# Substitutions in a minibinder against N-acetylglutamate synthase

The target, a Bacteroidota N-acetylglutamate synthase or possibly one domain of it: MINLNNKVFITVENSTHGDTNNQTFFHYLQKGNKVSAKYFGGPIKTGFLSGIIDSNGELNMQYHHVNSKNELLTGVCHSQIQKMIDGKIRIIENWSWTSRTFAKGQSILEEVNDDDKANYLKIATGF

The starting 78-residue minibinder: DDAEDFEANLLMFALLLRRYKKNGGLDEDELSFMYQQFAFMADAMEDEDVSVSEEMKKLFKKAKKEFEKVIKKFKKKR

Structure prediction before any mutation:
């Protein structure tokens, strides 16, 4: 059974019209089939995902965030979950805006690996 | 699992501190987000059922010290 609880992801790819980039981090929480996440980084000030993981292990989520221009943006996201060869999780997000000009796209998130995690902790706390 | 929860929250908190240092400041939404992450870790440090490694405790104390500087700057600006 896939468990996303307390896993941290980073955006590794996104379509041209997406807001997230490789500076955007996601903290996922899960209890049963209910899934949520908070995200920030790059052009994202604060962002939230909320939704359900279905019996096929796919995510059906709504999101909203405030961007660096102080705009509130909303959308929906249908995601597939994969395990990478090292056992870490990849999320393939198929997103669509609901708040503004019609746009849709795809992003790929990957669980932050152990080496990068250690580096981020040292940089932020090693001062 | 509980140790993993603490480490994940510490990672997110650390990333927020890094963002603050890069941007030279933060707004109320970003500060609220940092408070939420900090509150989770502070509660975990007081919970007997949560096993936090000595390394993670040390990193948390350093991050807390940096966060206190951020709070002082934010209050001074406001």
């Amino acid at each position: 059974m896939i468990n996303l609880n307390n896993k941290v992801f980073i955006t590794v790819e996104n379509s041209t019209h997406g807001d997230t980039n490789n500076q955007t981090f996601f903290h996922y929480l899960q209890k049963g089939n209910k899934v949520s996440a908070k995200y920030f980084g790059g052009p994202i000030k604060t962002g939230f995902l909320s939704g359900i993981i279905d019996s096929n292990g796919e995510l059906n989520m709504q999101y909203h965030h405030v961007n660096s221009k102080n705009e509130l943006l909303t959308g929906v996201c249908h995601s597939q979950i994969q395990k990478m060869i090292d056992g870490k999780i990849r999320i393939i997000e198929n997103w669509s805006w609901t708040s503004r000009t019609f746009a849709k796209g795809q992003s790929i998130l990957e669980e932050v690996n152990d080496d990068d995690k250690a580096n981020y902790l040292k940089i932020a706390t090693g001062f | 699992d509980d140790a993993e929860d603490f480490e994940a929250n510490l990672l997110m908190f650390a990333l927020l501190l890094r963002r603050y240092k890069k941007n030279g400041g933060l707004d109320e939404d970003e500060l609220s987000f940092m408070y939420q992450q900090f509150a989770f870790m502070a509660d975990a440090m007081e919970d007997e059922d949560v096993s936090v490694s000595e390394e993670m405790k040390k990193l948390f104390k350093k991050a807390k010290k940096e966060f206190e500087k951020v709070i002082k700057k934010f209050k001074k600006k406001r």

The site combined a target sheet bearing V8, F25, H27, K38 and F40 with a helical stretch bearing K117, Y120 and L121, followed by F127. The binder laid helix 1 across both, with helix 2 over the sheet and helix 3 near the target's C-terminus. All structures and binding effects here were computed, not measured.

## A14V and L59T

Binder A14, in helix 1, grazed target A124, while L59, in helix 3, rested on target T125. The mutant ranked better and became the running best. V14 lightly touched target Y120, L121 and F127, T59 brushed target L121, and binder R19 gained contacts with target G41 and G42. Valine may have filled the nonpolar space better, though neither substitution was tested alone.

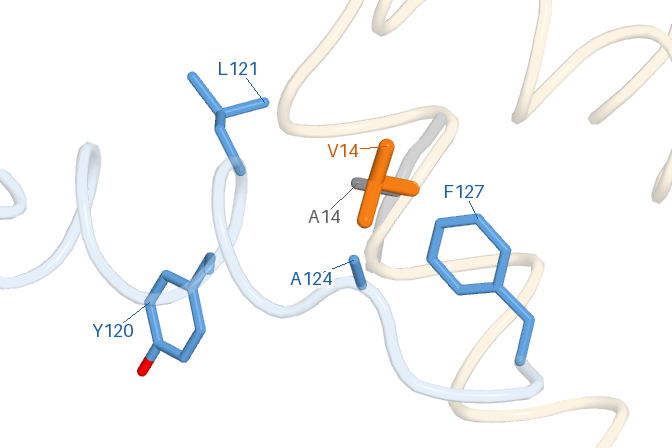
A14V, with the old side chain gray, the new one orange, and target Y120, L121, A124 and F127 blue. These views use one predicted model apiece and draw its polar contacts as dashes; only those that persist from model to model count as bonds in the text.

## E7D and R18F

In helix 1, E7 skimmed target K117 and R18 lay against target I123 and F127. The pair was predicted to be strongly deleterious. No reliable binding mode emerged, so there were no contacts to explain why.

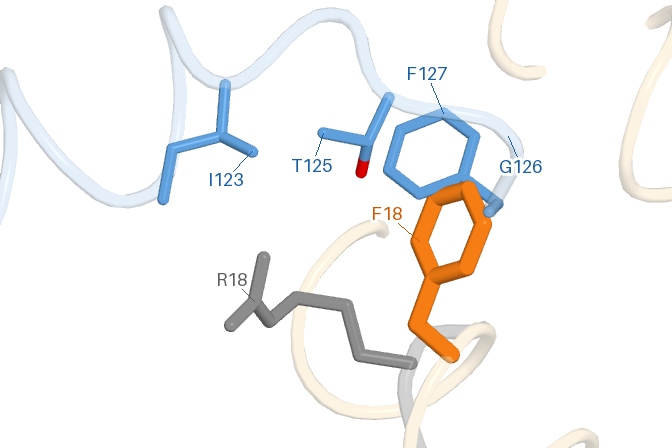
R18F overlaid on the earlier pose, near target I123 and F127.

## D5E and A8D

Binder D5 and A8 both touched target N6, with D5 hydrogen-bonding to it. This mutant ranked far worse and could not be placed with confidence. Lengthening D5 may have spoiled that bond, or position 8 may have tolerated a charge poorly.

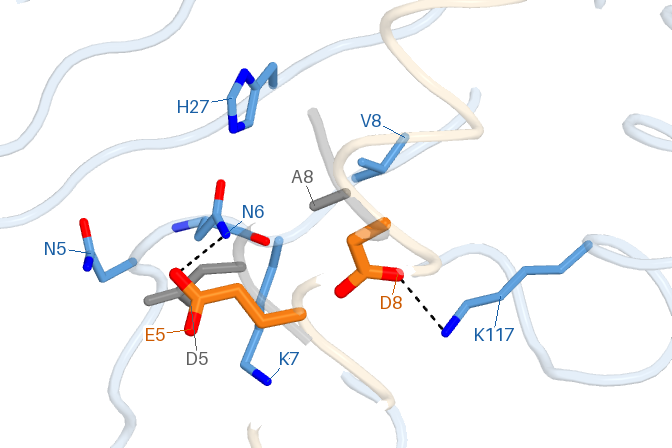
A8D and D5E beside target N6, V8 and K117.

## M12Q, L16V, E55D and A63L

Binder M12 sat against target F25, H27 and F40, and L16 shared that F40. In helix 3, E55 had no stable contact and A63 grazed target F127. The set was expected to hurt badly, and its pose was uncertain. Polar glutamine among aromatic rings was one plausible cause.

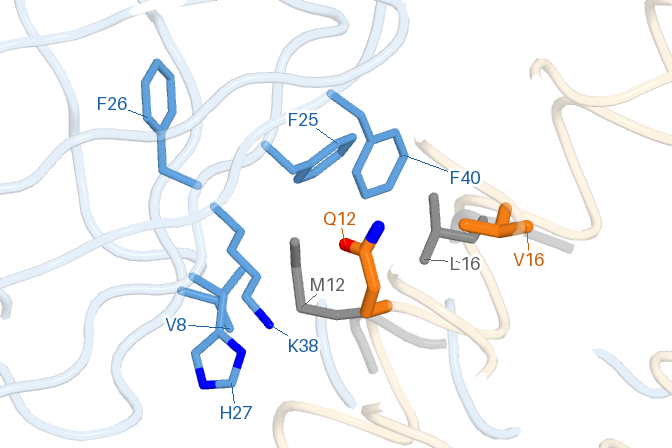
M12Q and L16V on the earlier pose, with target F25, H27 and F40.

## N9E, L16Q, F33R and Q37E

Binder N9 brushed target H27, L16 and F33 covered target F40, F33 also met target K38, and Q37 had no lasting partner. The combination was computed to be highly unfavorable, leaving no dependable complex. Replacing hydrophobic cover on target F40 with polar groups probably contributed.

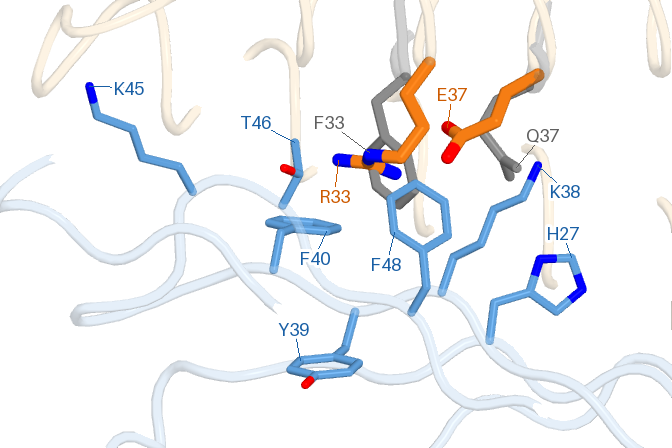
F33R and Q37E on the earlier pose, with target H27, K38 and F40.

## L10V and V14I

In helix 1, L10 leaned on target L121, and V14 lightly met target Y120, L121 and F127. Although conservative, the substitutions ranked far worse. Without a trustworthy pose, a poor fit around target L121 remained only a guess.

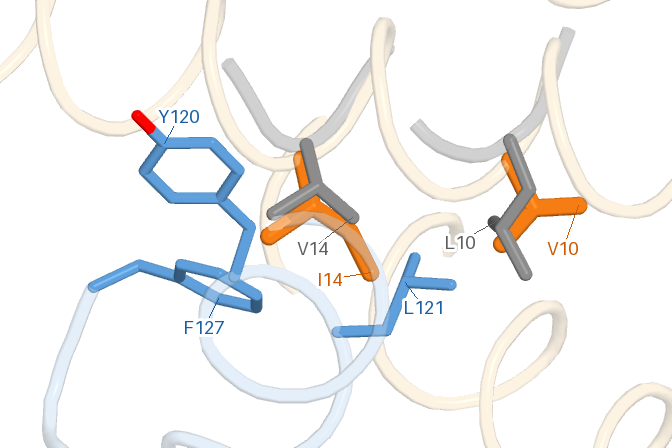
V14I and L10V on the earlier pose, with target Y120, L121 and F127.

## L11V, F33K, Q36E and Q37L

Binder L11 nestled against target V8, Y120 and L121. In helix 2, F33 lay on target K38 and F40, Q36 hydrogen-bonded to that lysine, and Q37 made no steady contact. The mutant was predicted to be severely deleterious, with its placement unresolved. F33K may have mattered, since it traded a ring for a positive charge beside target K38, but no substitution was isolated.

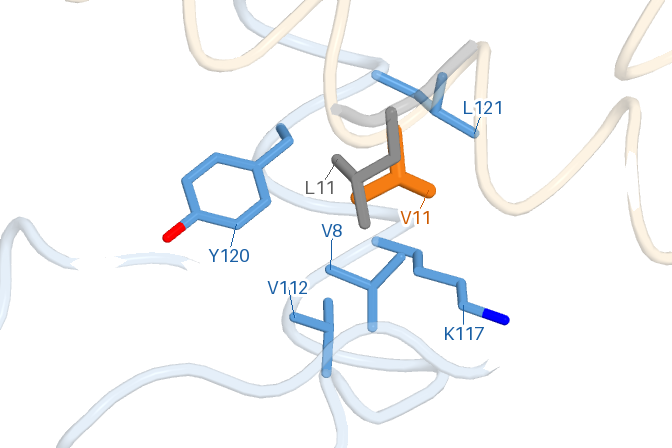
L11V among target V8, K117, Y120 and L121.

## L15W and F33Y

Binder L15 fitted against target F25, F40 and Y120, and F33 against target K38 and F40. Enlarging both was expected to hurt greatly. No convincing pose remained, perhaps because tryptophan was too bulky for the space between the rings.

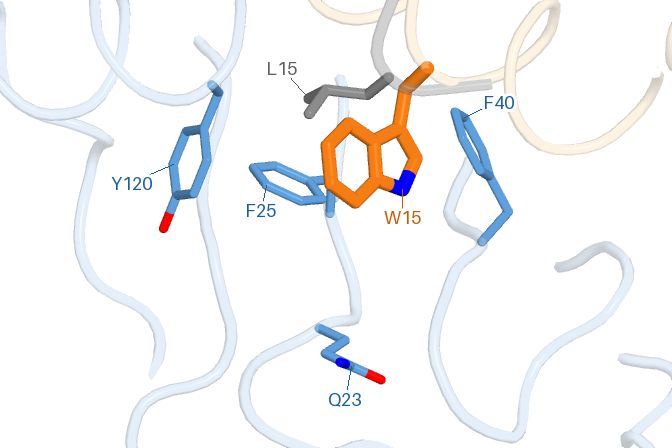
L15W among target F25, F40 and Y120.

## E7Y, F33V, Q36Y and E55Q

Binder E7 skimmed target K117, F33 and Q36 engaged target K38, F33 also covered target F40, and E55 had no regular partner. This set ranked far worse, and its binding mode was unclear. Valine may have been too short to replace the ring, although either tyrosine could also have interfered.

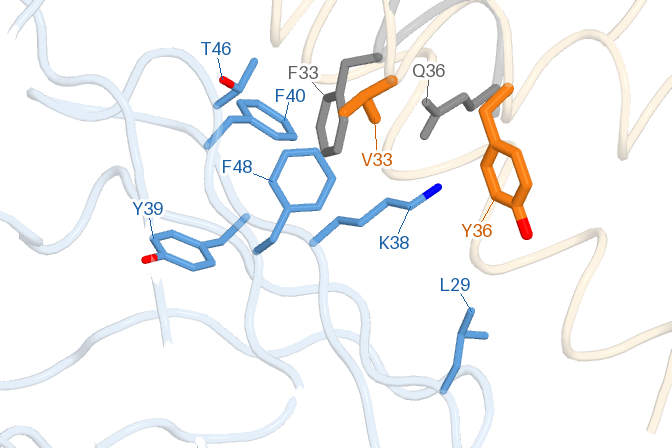
F33V and Q36Y on the earlier pose, with target L29, K38 and F40.

## N9K and L11F

In helix 1, N9 grazed target H27, while L11 contacted target V8, Y120 and L121. The change was computed to be very unfavorable and gave no reliable pose. Phenylalanine might have overcrowded position 11, though the added charge could not be excluded.

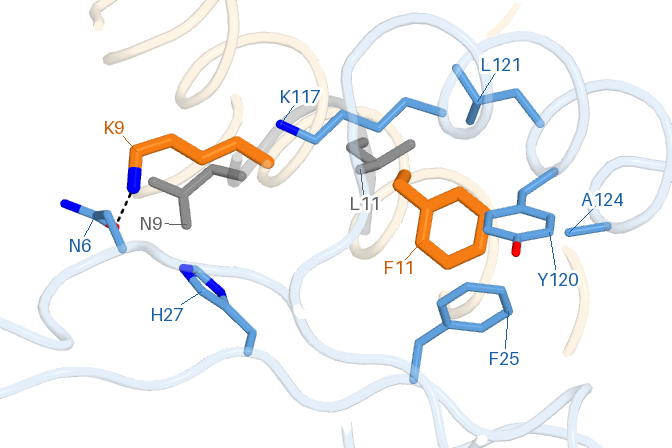
L11F and N9K near target H27, Y120 and L121.

## L10V and A63I

Binder L10 rested on target L121, and A63 just reached target F127. The mutant ranked far worse, with no well-defined complex. Both mutants containing L10V had fared poorly, suggesting without proving that leucine's reach or helix preference mattered.

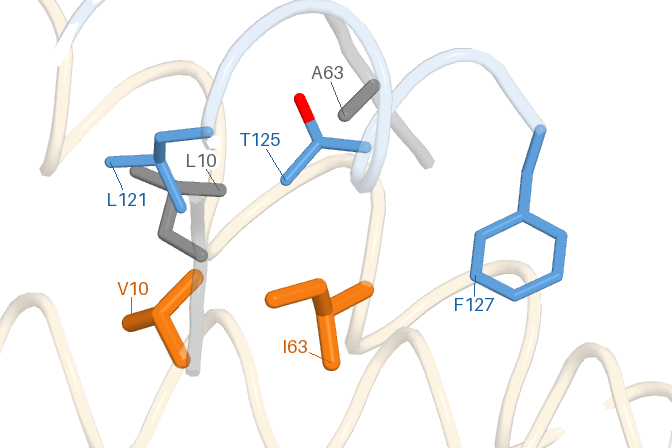
L10V and A63I beside target L121, T125 and F127.

## L15G and E55Q

Binder L15 touched target F25, F40 and Y120, whereas E55 held no contact. These substitutions were predicted to be strongly deleterious, and the pose became indeterminate. Glycine probably left a cavity among the rings and loosened helix 1.

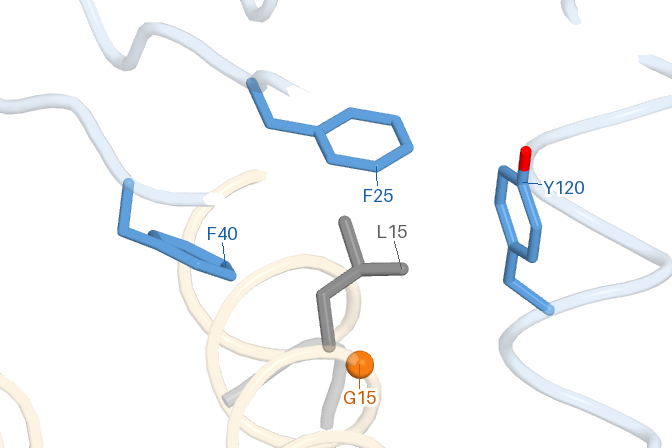
L15G on the earlier pose, with target F25, F40 and Y120.

## A8N, K62L, E66Q and E68I

Binder A8 sat against target N6. In helix 3, K62 grazed target A124, E66 lay on target F127, and E68 had no stable partner. The mutant ranked far better and became the running best.

N8 hydrogen-bonded to target K117 and the backbone of target N6 while touching target V8. L62 met target T125, Q66 stayed on target F127, and I68 remained unengaged. Binder N9 gained a hydrogen bond to target N6, and binder E4 a salt bridge to target K88, albeit near the like-charged target E111. Binder R19 lost target G41 and G42, and binder D27 its bridge to target K45. Asparagine, which both donates and accepts hydrogen bonds, plausibly anchored helix 1, but its share could not be separated.

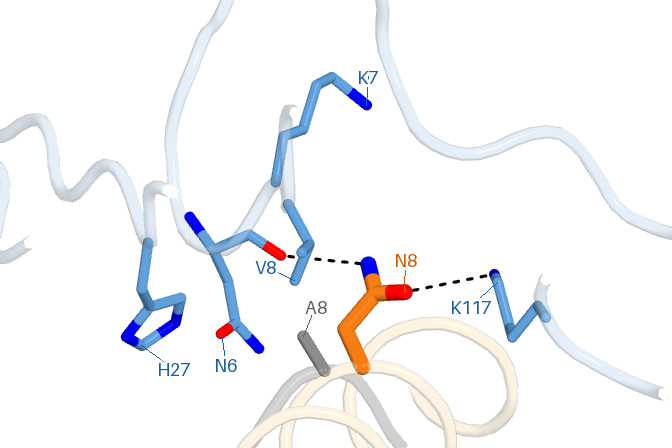
A8N beside target N6, V8 and K117.

## R18S and L62K

Binder R18 now only brushed target Y120 and I123, and L62 rested on target T125. The pair was computed to be highly unfavorable. S18 grazed target I123 and F127, and K62 still met target T125, but binder E4, N9 and F33 lost contacts with target K88, N6 and H27, respectively. Such distant losses suggested a shift of the binder, which the local contacts did not explain.

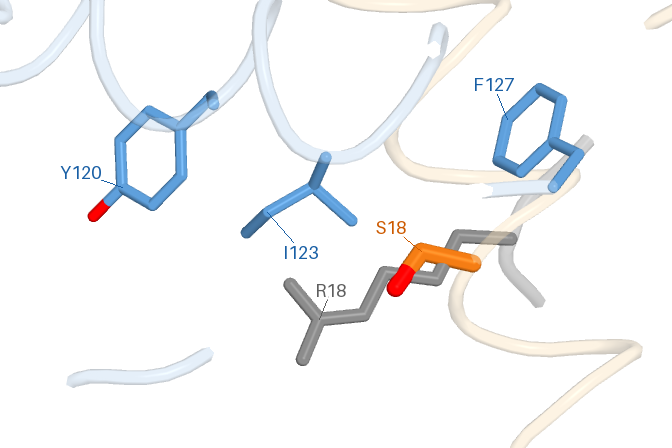
R18S near target Y120, I123 and F127.

## D5L and A63S

Binder D5 held target N6 through backbone and side-chain hydrogen bonds, while A63 skimmed target F127. Replacing them was expected to hurt severely. The pose was unreliable, possibly because a leucine side chain cannot hydrogen-bond.

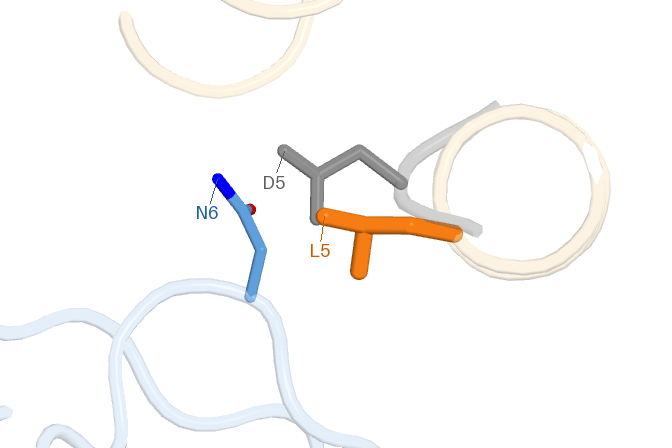
D5L beside target N6.

## M12H and A63L

Binder M12 lay against target V8, H27 and F40, and A63 lightly touched target F127. This mutant ranked far worse and lacked a credible pose. Histidine, like glutamine earlier, may have been too polar here, but both mutants also carried A63L.

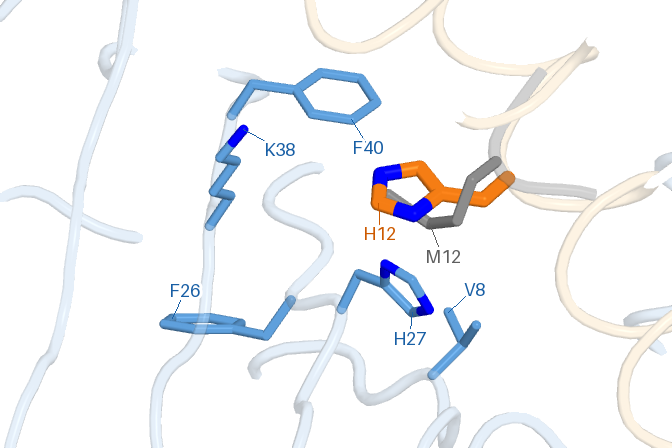
M12H on the earlier pose, with target V8, H27 and F40.

## F33L and L62Y

Binder F33 spanned target H27, K38 and F40, and L62 touched target T125. The result was predicted to be deleterious. L33 kept only target K38, while Y62 stayed on target T125. Binder D5 lost a hydrogen bond to target N6, and binder L17 and Q66 left target F127. Leucine apparently covered the sheet less well, though tyrosine may have contributed.

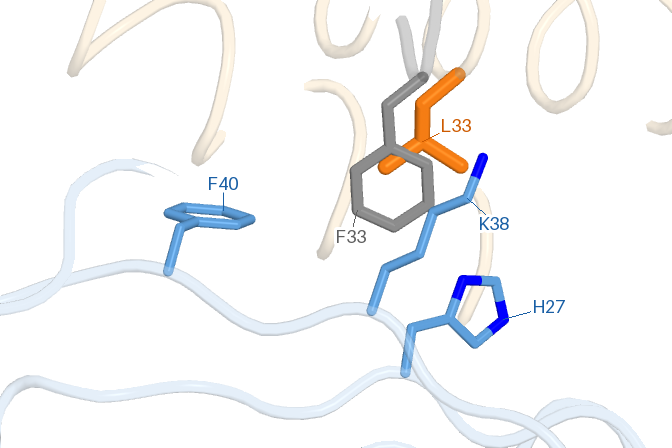
F33L beside target H27, K38 and F40.

## L11V and Q36E

Binder L11 contacted target V8, V112, K117 and Y120, while Q36 only grazed target L29 and K38. The mutant ranked far better and became the running best.

E36 formed a salt bridge with target K38, and V11 settled against target K117, Y120 and L121. Binder E7 closed on target K117, and binder V14 and R18 on target I123, with V14 leaving target A124. Charge pairing and a snugger helix 1 were both plausible reasons. The same substitutions had fared badly alongside F33K and Q37L, which pointed to those companions or to the earlier background.

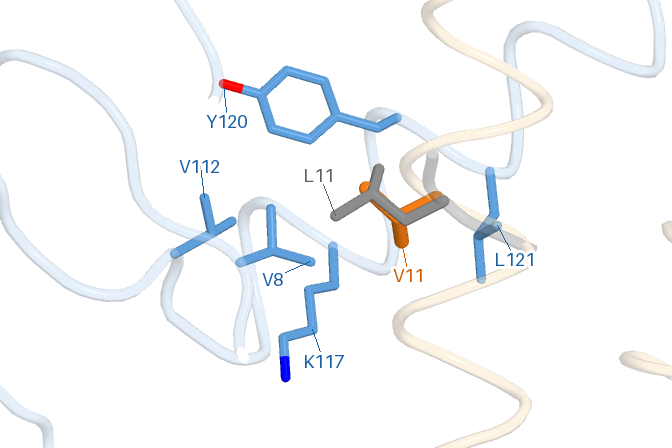
L11V among target V8, V112, K117, Y120 and L121.

## The design with A8N, L11V, A14V, Q36E, L59T, K62L, E66Q and E68I

The overall best design: DDAEDFENNLVMFVLLLRRYKKNGGLDEDELSFMYEQFAFMADAMEDEDVSVSEEMKKTFKLAKKQFIKVIKKFKKKR

It ranked far better than the start, and its interface was predicted with confidence.

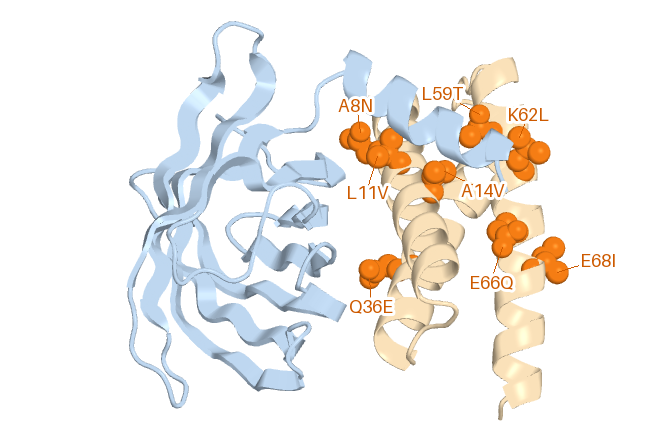
The final complex, with the target pale blue, the binder pale orange and substituted side chains as orange spheres.

## What this target wanted

The predictions favored a hydrophobic face on binder helix 1, with M12, L15 and L16 over the aromatic patch around target F40, and moderately sized L10, V11 and V14 against the target's C-terminal stretch. Polar groups flanked this core: binder D5, N8 and N9 hydrogen-bonded to target N6, and acidic E4 and E36 paired with target lysines. Every mutant replacing binder F33 ranked worse, supporting phenylalanine there. In helix 3, T59, L62 and Q66 met target L121, A124 and F127, respectively.

The predictions argued against polar residues at binder positions 12 and 16, large rings at 11 and 15, glycine at 15, valine at 10, and replacing D5, R18 or A63. Because substitutions always came in groups, each of these preferences remained an inference.